The target is the Microcin J25-processing protein McjB C-terminal domain-containing protein from Hyphomicrobiales: MQEFLEALAEIKAEFSAEPPMTDDELVEFATEFRDDLLGGQESKLMCAAVCWPLASYLRFCGVECKCVESDLGSVNHVWIKLADGRALDPNADQFNSEAKRWPAVYLGRRVELHI

The starting antibody Fv, numbered sequentially along its heavy and light chains, is: VH: QVQLQQSGAELARPGASVKLSCKASGYTFTEHAMSWVKQRTGQGLEWIGENYPGYSTTYHNEKFRGKATLTADKSSSTAYVQLSSLTSEDSAVYFCARLSDDYYYDYWGQGTLVTVSA VL: DVLMTQTPLSLPVSLGDQASISCRSSQSLLTLFGKNFLEWYLQKPGQSPKLLIYKASKRASGVPDRFSGSGSGTDFTLKISRVEAEDLGVYYCFQFSELPDTFGGGTKLEIK

Structure prediction before any mutation:
């Protein structure tokens, strides 16, 4: 118990003055998280199943964020809105097509998946 | 009530630098990107870039890379654009604009005139 | 860069006339989900731009219903059903589909 609480306090202290994770750390963590959760399965139609637990874990680590749902007409898409308004999307590649390829995890200004 | 108050007019010589400010009030500064737009006298609008103050992340028009540097100070809720190596081409009005949640500019500063003269 | 071409460059009107302003983009602004990443702004002399229309056809809060936006893909139109004196100024279309975000060259609405 005591060792766990001390480790948790060190994590929170490390993230207290600046964003708790850099952009690269966010992408790396989200990639590992989605891959572990999906177990090698495709991310298609799994956006809520990935985003809800990922957002909860990020908030535990001190990253202010929330799940948001975009109505894309033919499908609803769940993604994570960061405190600064940018998108962290661990399921962007579900929308890959011949016209456009998305990274597995997208981090950046909101695009057609998030607007 | 959201307000964006820009700094006063600048008169500068070629080769100098100026730093323009845009003080935000009436909202949580770190929750919205701040964009900068250039307008030369009698001409159209040109997008410079946008800064996300919460992560200090900037997305640039490559035309302005090296010319315009976008920063923000979270403690004073102020966005900045620094223009370097000024030439007459940089003489313009510079606007700041807040990006809304629906991805349009809902509030604009009043503009800052920069005049570059030998 | 996405080129935004507005026509006409100048549109002289009488008060009460209908006005129509065209904007063409060099590539489609239509998403795979049926949304168009196009906006219209009005800039009055000596003032900052103000939003009129977003997502090609949605009026911003406080914008009178005499303003309407239409079009999709690469061809967009702003219409003013009955021009009033307060509508005079320069109209800009704006895209944010692809970096860098770009404005059209502007259309000046002015009295004949």

All structures here are computed rather than measured, so every effect on binding is a prediction too.

Problem: Heavy Y52 lies against target D84, R86 and R109, while heavy Y103 hydrogen-bonds to R109 and touches target I115. What do heavy Y52D and Y103R do?

Solution: Predicted affinity falls, and the mutant has no reliably modeled binding position. The substitutions may cost aromatic packing while bringing like charges together, aspartate near target D84 and arginine near R109. The starting design remains the template, the best design so far, on which each mutant is built.

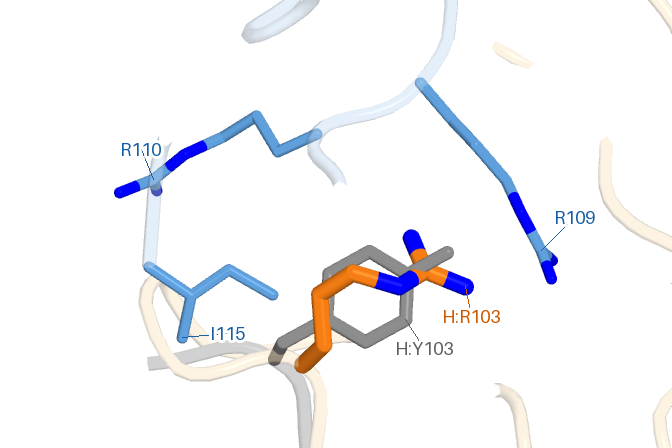
Heavy Y103R beside target R109, R110 and I115, with the old side chain gray, the new one orange and target residues blue. In every panel, a dashed line is a polar contact in that particular model; only those that persist from model to model count as bonds in the text.

Problem: Heavy G54 grazes target D84, and heavy Y59 rests on target R86 and R109, hydrogen-bonding to the latter's backbone. Light F33 nestles among target L72, F95, E112 and L113. How do heavy G54D, heavy Y59K and light F33D fare?

Solution: Predicted affinity falls sharply, and the binding position is uncertain. Each new charge plausibly meets unsuitable surroundings: an acid beside an acid, lysine beside arginines, and aspartate in a largely hydrophobic patch.

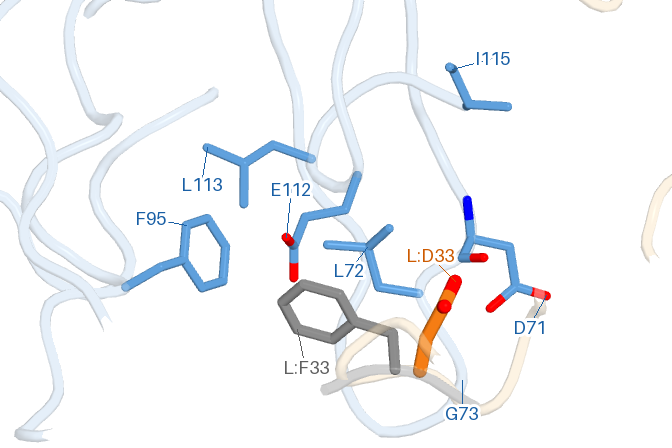
Light F33D, overlaid on the template's pose, near target L72, F95, E112 and L113.

Problem: Heavy Y52 and Y59 both lean on target R86 and R109. What happens with different rings, in heavy Y52F and Y59H?

Solution: There is a large fall in predicted affinity, with no dependable pose. Both substitutions remove a tyrosine hydroxyl, suggesting that a ring alone is insufficient at one or both positions.

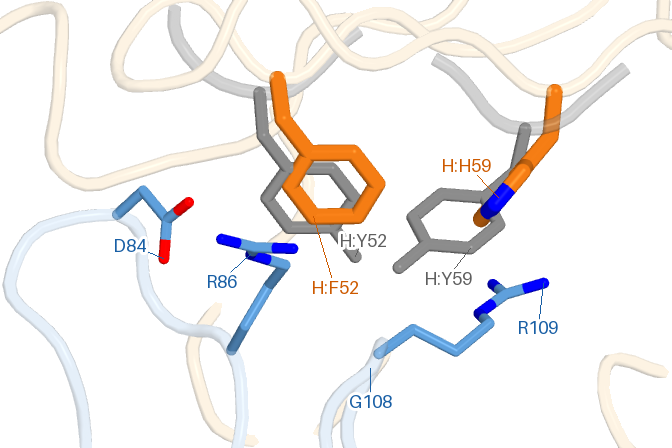
Heavy Y52F and Y59H with target D84, R86, G108 and R109.

Problem: Heavy Y59 bonds to the backbone of target R109, and light F37 covers target V111, E112 and I115. What follows from heavy Y59Q with light F37M?

Solution: Predicted affinity falls steeply, and the new contacts cannot be assigned. Flexible side chains may replace flat packing surfaces poorly, though either substitution could be responsible.

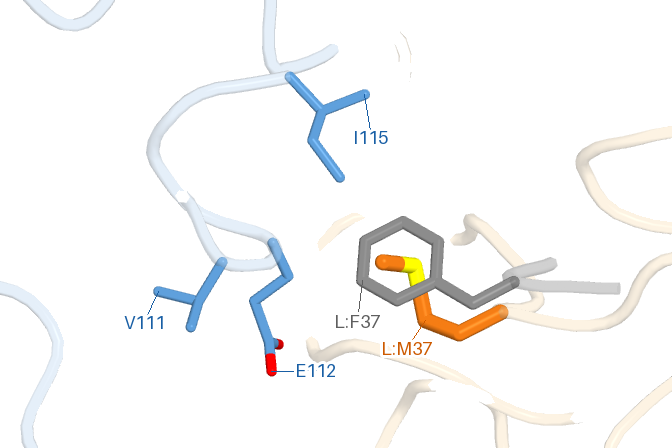
Light F37M beside target V111, E112 and I115.

Problem: Heavy Y52 contacts target D84, R86 and R109, while heavy Y55 meets target P19 and D84. What is the effect of heavy Y52I and Y55F?

Solution: The mutant's predicted affinity falls far below the template's, and its placement is unresolved. Purely nonpolar side chains may suit this charged surface less well than tyrosines.

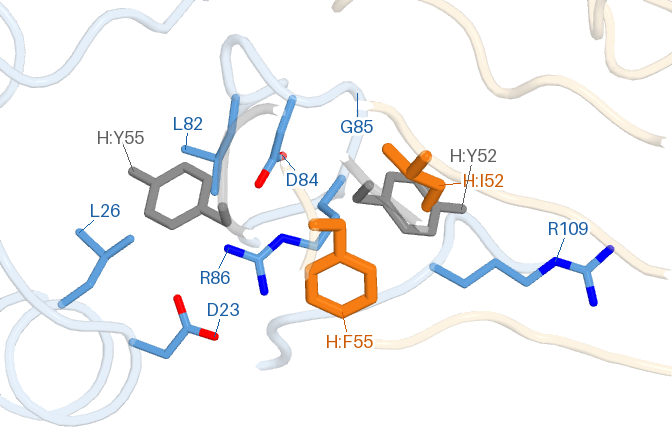
Heavy Y52I and Y55F near target L82, D84, R86 and R109.

Problem: Heavy H32 has no lasting target contact, while light D101 forms a salt bridge with target R109. What comes of heavy H32Y and light D101Y?

Solution: Predicted affinity again falls a long way. No trustworthy pose emerges, but losing the salt bridge is the likeliest cause, since tyrosine cannot balance arginine's charge.

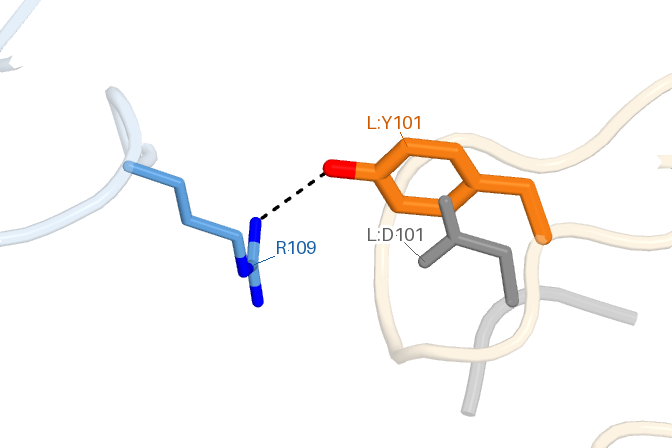
Light D101Y next to target R109.

Problem: Heavy E31 only brushes target A83 and D84, as light L32 does target S97 and E112. How do heavy E31S and light L32Q affect binding?

Solution: Predicted affinity rises, and this mutant becomes the template. Light Q32 hydrogen-bonds to the backbone of target F95, and its own backbone bonds to target E112. Heavy S31 remains peripheral, while heavy K74 gains a bond to the backbone of target A17. The new bonds may help, as may removing a negative charge near target D84.

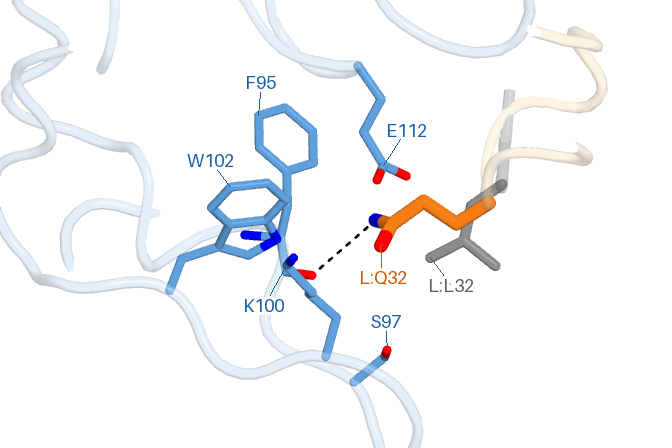
Light L32Q among target F95, S97, K100, W102 and E112.

Problem: Heavy S31 and A33 skim target D84. Heavy Y59 now spans target R86, G108 and R109, keeping its hydrogen bond. What do heavy S31N, A33D and Y59D bring?

Solution: They bring a fall in predicted affinity. The backbone of heavy N31 bonds to target K81, but heavy D33 makes only glancing contacts and heavy D59 hardly reaches target R109. Heavy Y55 and K74 also lose contacts. The missing tyrosine probably outweighs the added bond, and an acid near target D84 may add repulsion.

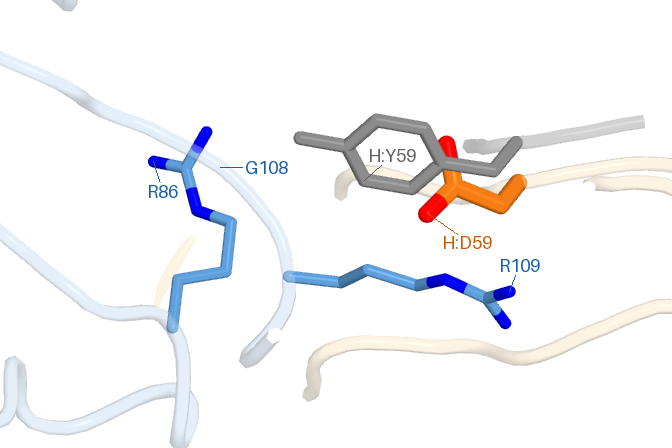
Heavy Y59D with target R86, G108 and R109.

Problem: Heavy G54 lightly touches target P19 and D84, and heavy Y55 lies across target P19, L26, L82, D84 and R86. What results from heavy G54K and Y55S?

Solution: Predicted affinity rises, so both substitutions join the template. Heavy K54 settles against target A83 and D84, and heavy S55 hydrogen-bonds to D84. Heavy T57 gains a hydrogen bond to target R86 and heavy D101 a salt bridge to target R110, although heavy K74 loses its bond. A positive charge and a small hydrogen-bond donor plausibly complement the acidic target D84.

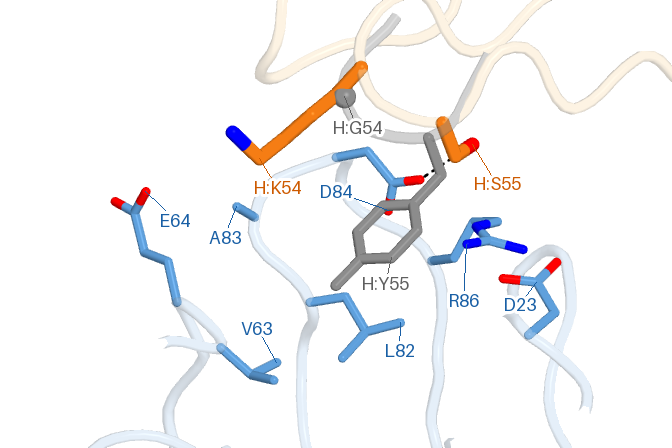
Heavy G54K and Y55S near target L82, A83, D84 and R86.

Problem: Heavy H32 grazes target D84, heavy Y59 holds target R109, and light K35 hydrogen-bonds to the backbones of target D71 and I115. How does a mutant with heavy H32N, heavy Y59E and light K35Y compare?

Solution: Its predicted affinity falls. Light Y35 meets target E112 and I115, bonding to the E112 backbone, and heavy N32 remains marginal. Heavy E59 has no stable contact, however, and heavy Y103 shifts from target R109 to R110. Reduced contact with R109 may explain the loss.

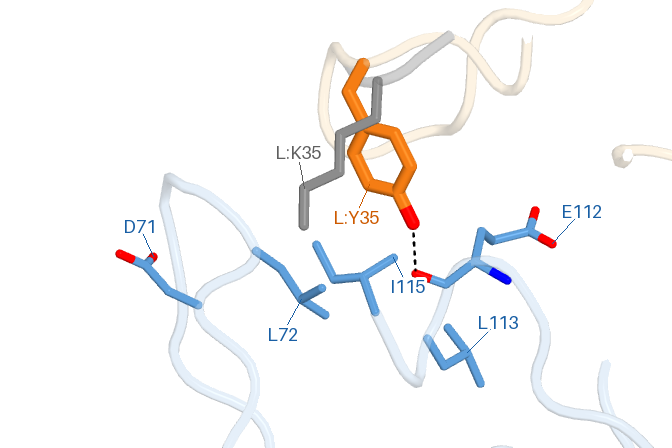
Light K35Y among target D71, L72, E112, L113 and I115.

Problem: Heavy D101 forms salt bridges with target K81 and R110, and light F33 sits against target L72, F95, E112 and L113. What about heavy D101Y with light F33W?

Solution: Predicted affinity falls sharply. Heavy Y101 rests on target G85 and R110 and keeps its backbone hydrogen bond, but both salt bridges vanish. Light W33 touches the same residues as the phenylalanine. The lost charge is the clearer suspect, though tryptophan's bulk may contribute.

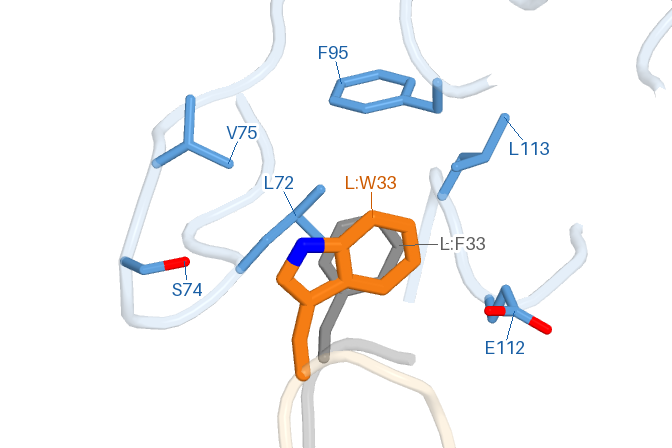
Light F33W with target L72, S74, V75, F95, E112 and L113.

Problem: The backbone of light Q32 bonds to target E112, and neighboring light F33 occupies the patch around target L72 and F95. Where do light Q32G and F33L lead?

Solution: They lead to a large fall in predicted affinity. Light G32 loses the hydrogen bond, while light L33 keeps the same partners. These contacts hardly explain so large a change. Glycine may loosen the loop, or leucine may fill the patch less fully.

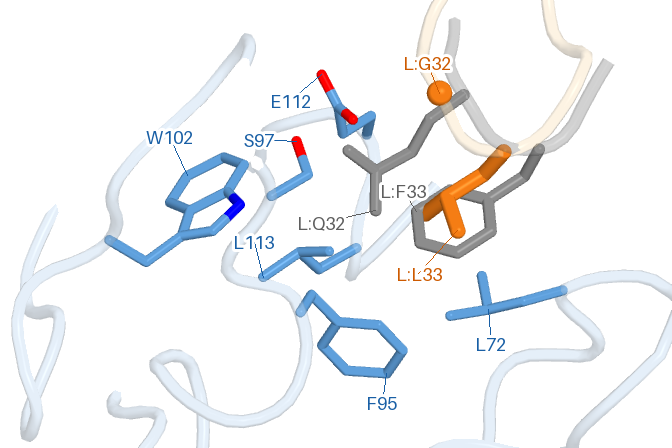
Light Q32G and F33L near target L72, F95, E112 and L113.

Problem: Heavy H32 brushes target D84, heavy S55 hydrogen-bonds to it, and light F37 covers target V111, E112 and I115. What do heavy H32Y, heavy S55Y and light F37L do together?

Solution: Predicted affinity holds about level, and the template stays. Heavy Y55 lies on target E18, P19 and P20, heavy Y32 makes no lasting contact, and light L37 only just reaches target E112. New packing, including that of heavy T57 and Y59 against target R86, may offset the lost contacts.

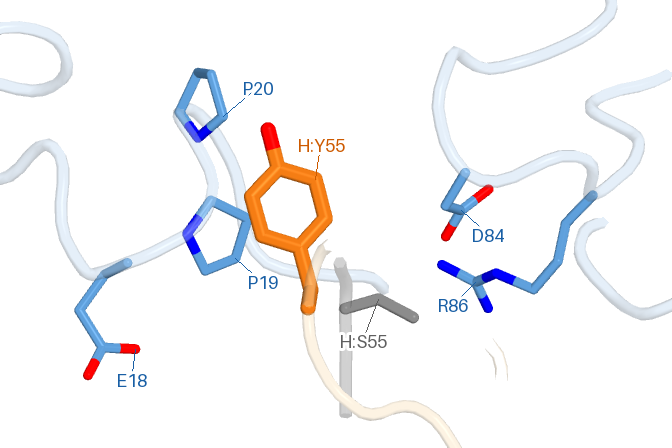
Heavy S55Y beside target E18, P19, P20, D84 and R86.

Problem: Light F37 contacts target V111, E112 and I115, light F96 also meets I115, and light S97 has no steady partner. What happens with light F37L, F96P and S97I?

Solution: Predicted affinity rises, and all three substitutions are kept. Light L37 lies against target E112 and I115, while light P96 and I97 make only faint contact. Heavy Y103 moves its packing from target R109 to R110 and bonds to the R110 backbone, and heavy Y59 reaches target G108. Heavy D101 loses its salt bridge to R110, and light K35 its bond to I115. The benefit may be indirect, through reshaping of neighboring loops, and no single substitution can be credited.

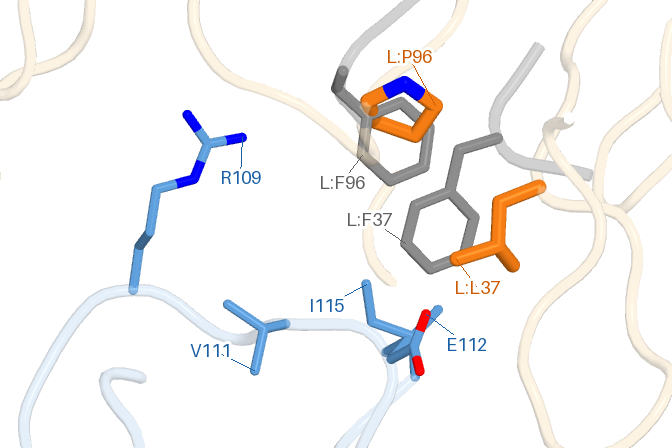
Light F37L and F96P with target R109, V111, E112 and I115.

This last mutant is the best overall, with predicted affinity far above the start and a confidently modeled interface. It carries heavy E31S, G54K and Y55S with light L32Q, F37L, F96P and S97I: VH: QVQLQQSGAELARPGASVKLSCKASGYTFTSHAMSWVKQRTGQGLEWIGENYPKSSTTYHNEKFRGKATLTADKSSSTAYVQLSSLTSEDSAVYFCARLSDDYYYDYWGQGTLVTVSA VL: DVLMTQTPLSLPVSLGDQASISCRSSQSLLTQFGKNLLEWYLQKPGQSPKLLIYKASKRASGVPDRFSGSGSGTDFTLKISRVEAEDLGVYYCFQPIELPDTFGGGTKLEIK

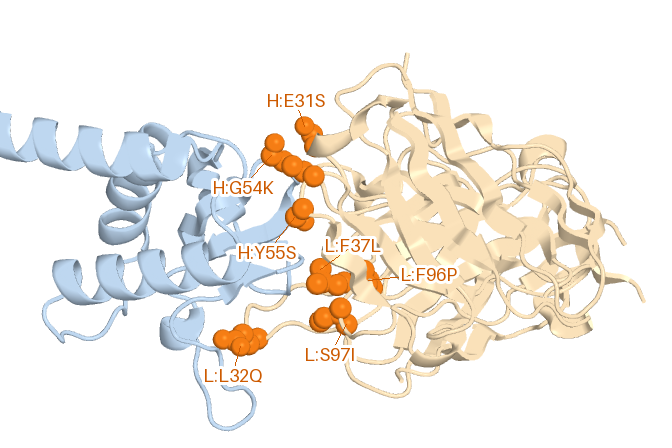
The final complex, with the target pale blue, the binder pale orange and side chains that differ from the start as orange spheres.

The predictions favor a binder that surrounds target R109 and its neighbors with acids and tyrosines. Heavy E50 and light D101 supply salt bridges to R109, while heavy Y52, Y59 and Y103 supply packing, the latter two adding hydrogen bonds. They also favor the acidic heavy D101 for target K81, and lysine at heavy 54 with serine at heavy 55 for target D84, although tyrosine appears tolerable at 55. On the light chain, F33 suits the hydrophobic patch of target L72, F95 and L113, polar Q32 reaches the target backbone, and leucine can suffice at 37.

They disfavor removing the charge from either chain's D101, or replacing heavy Y52, heavy Y59 or light F33, even with other rings. A nearby target arginine is not reason enough to trade tyrosine for an acid. Because every mutant combines substitutions, these preferences are inferences from patterns rather than isolated effects.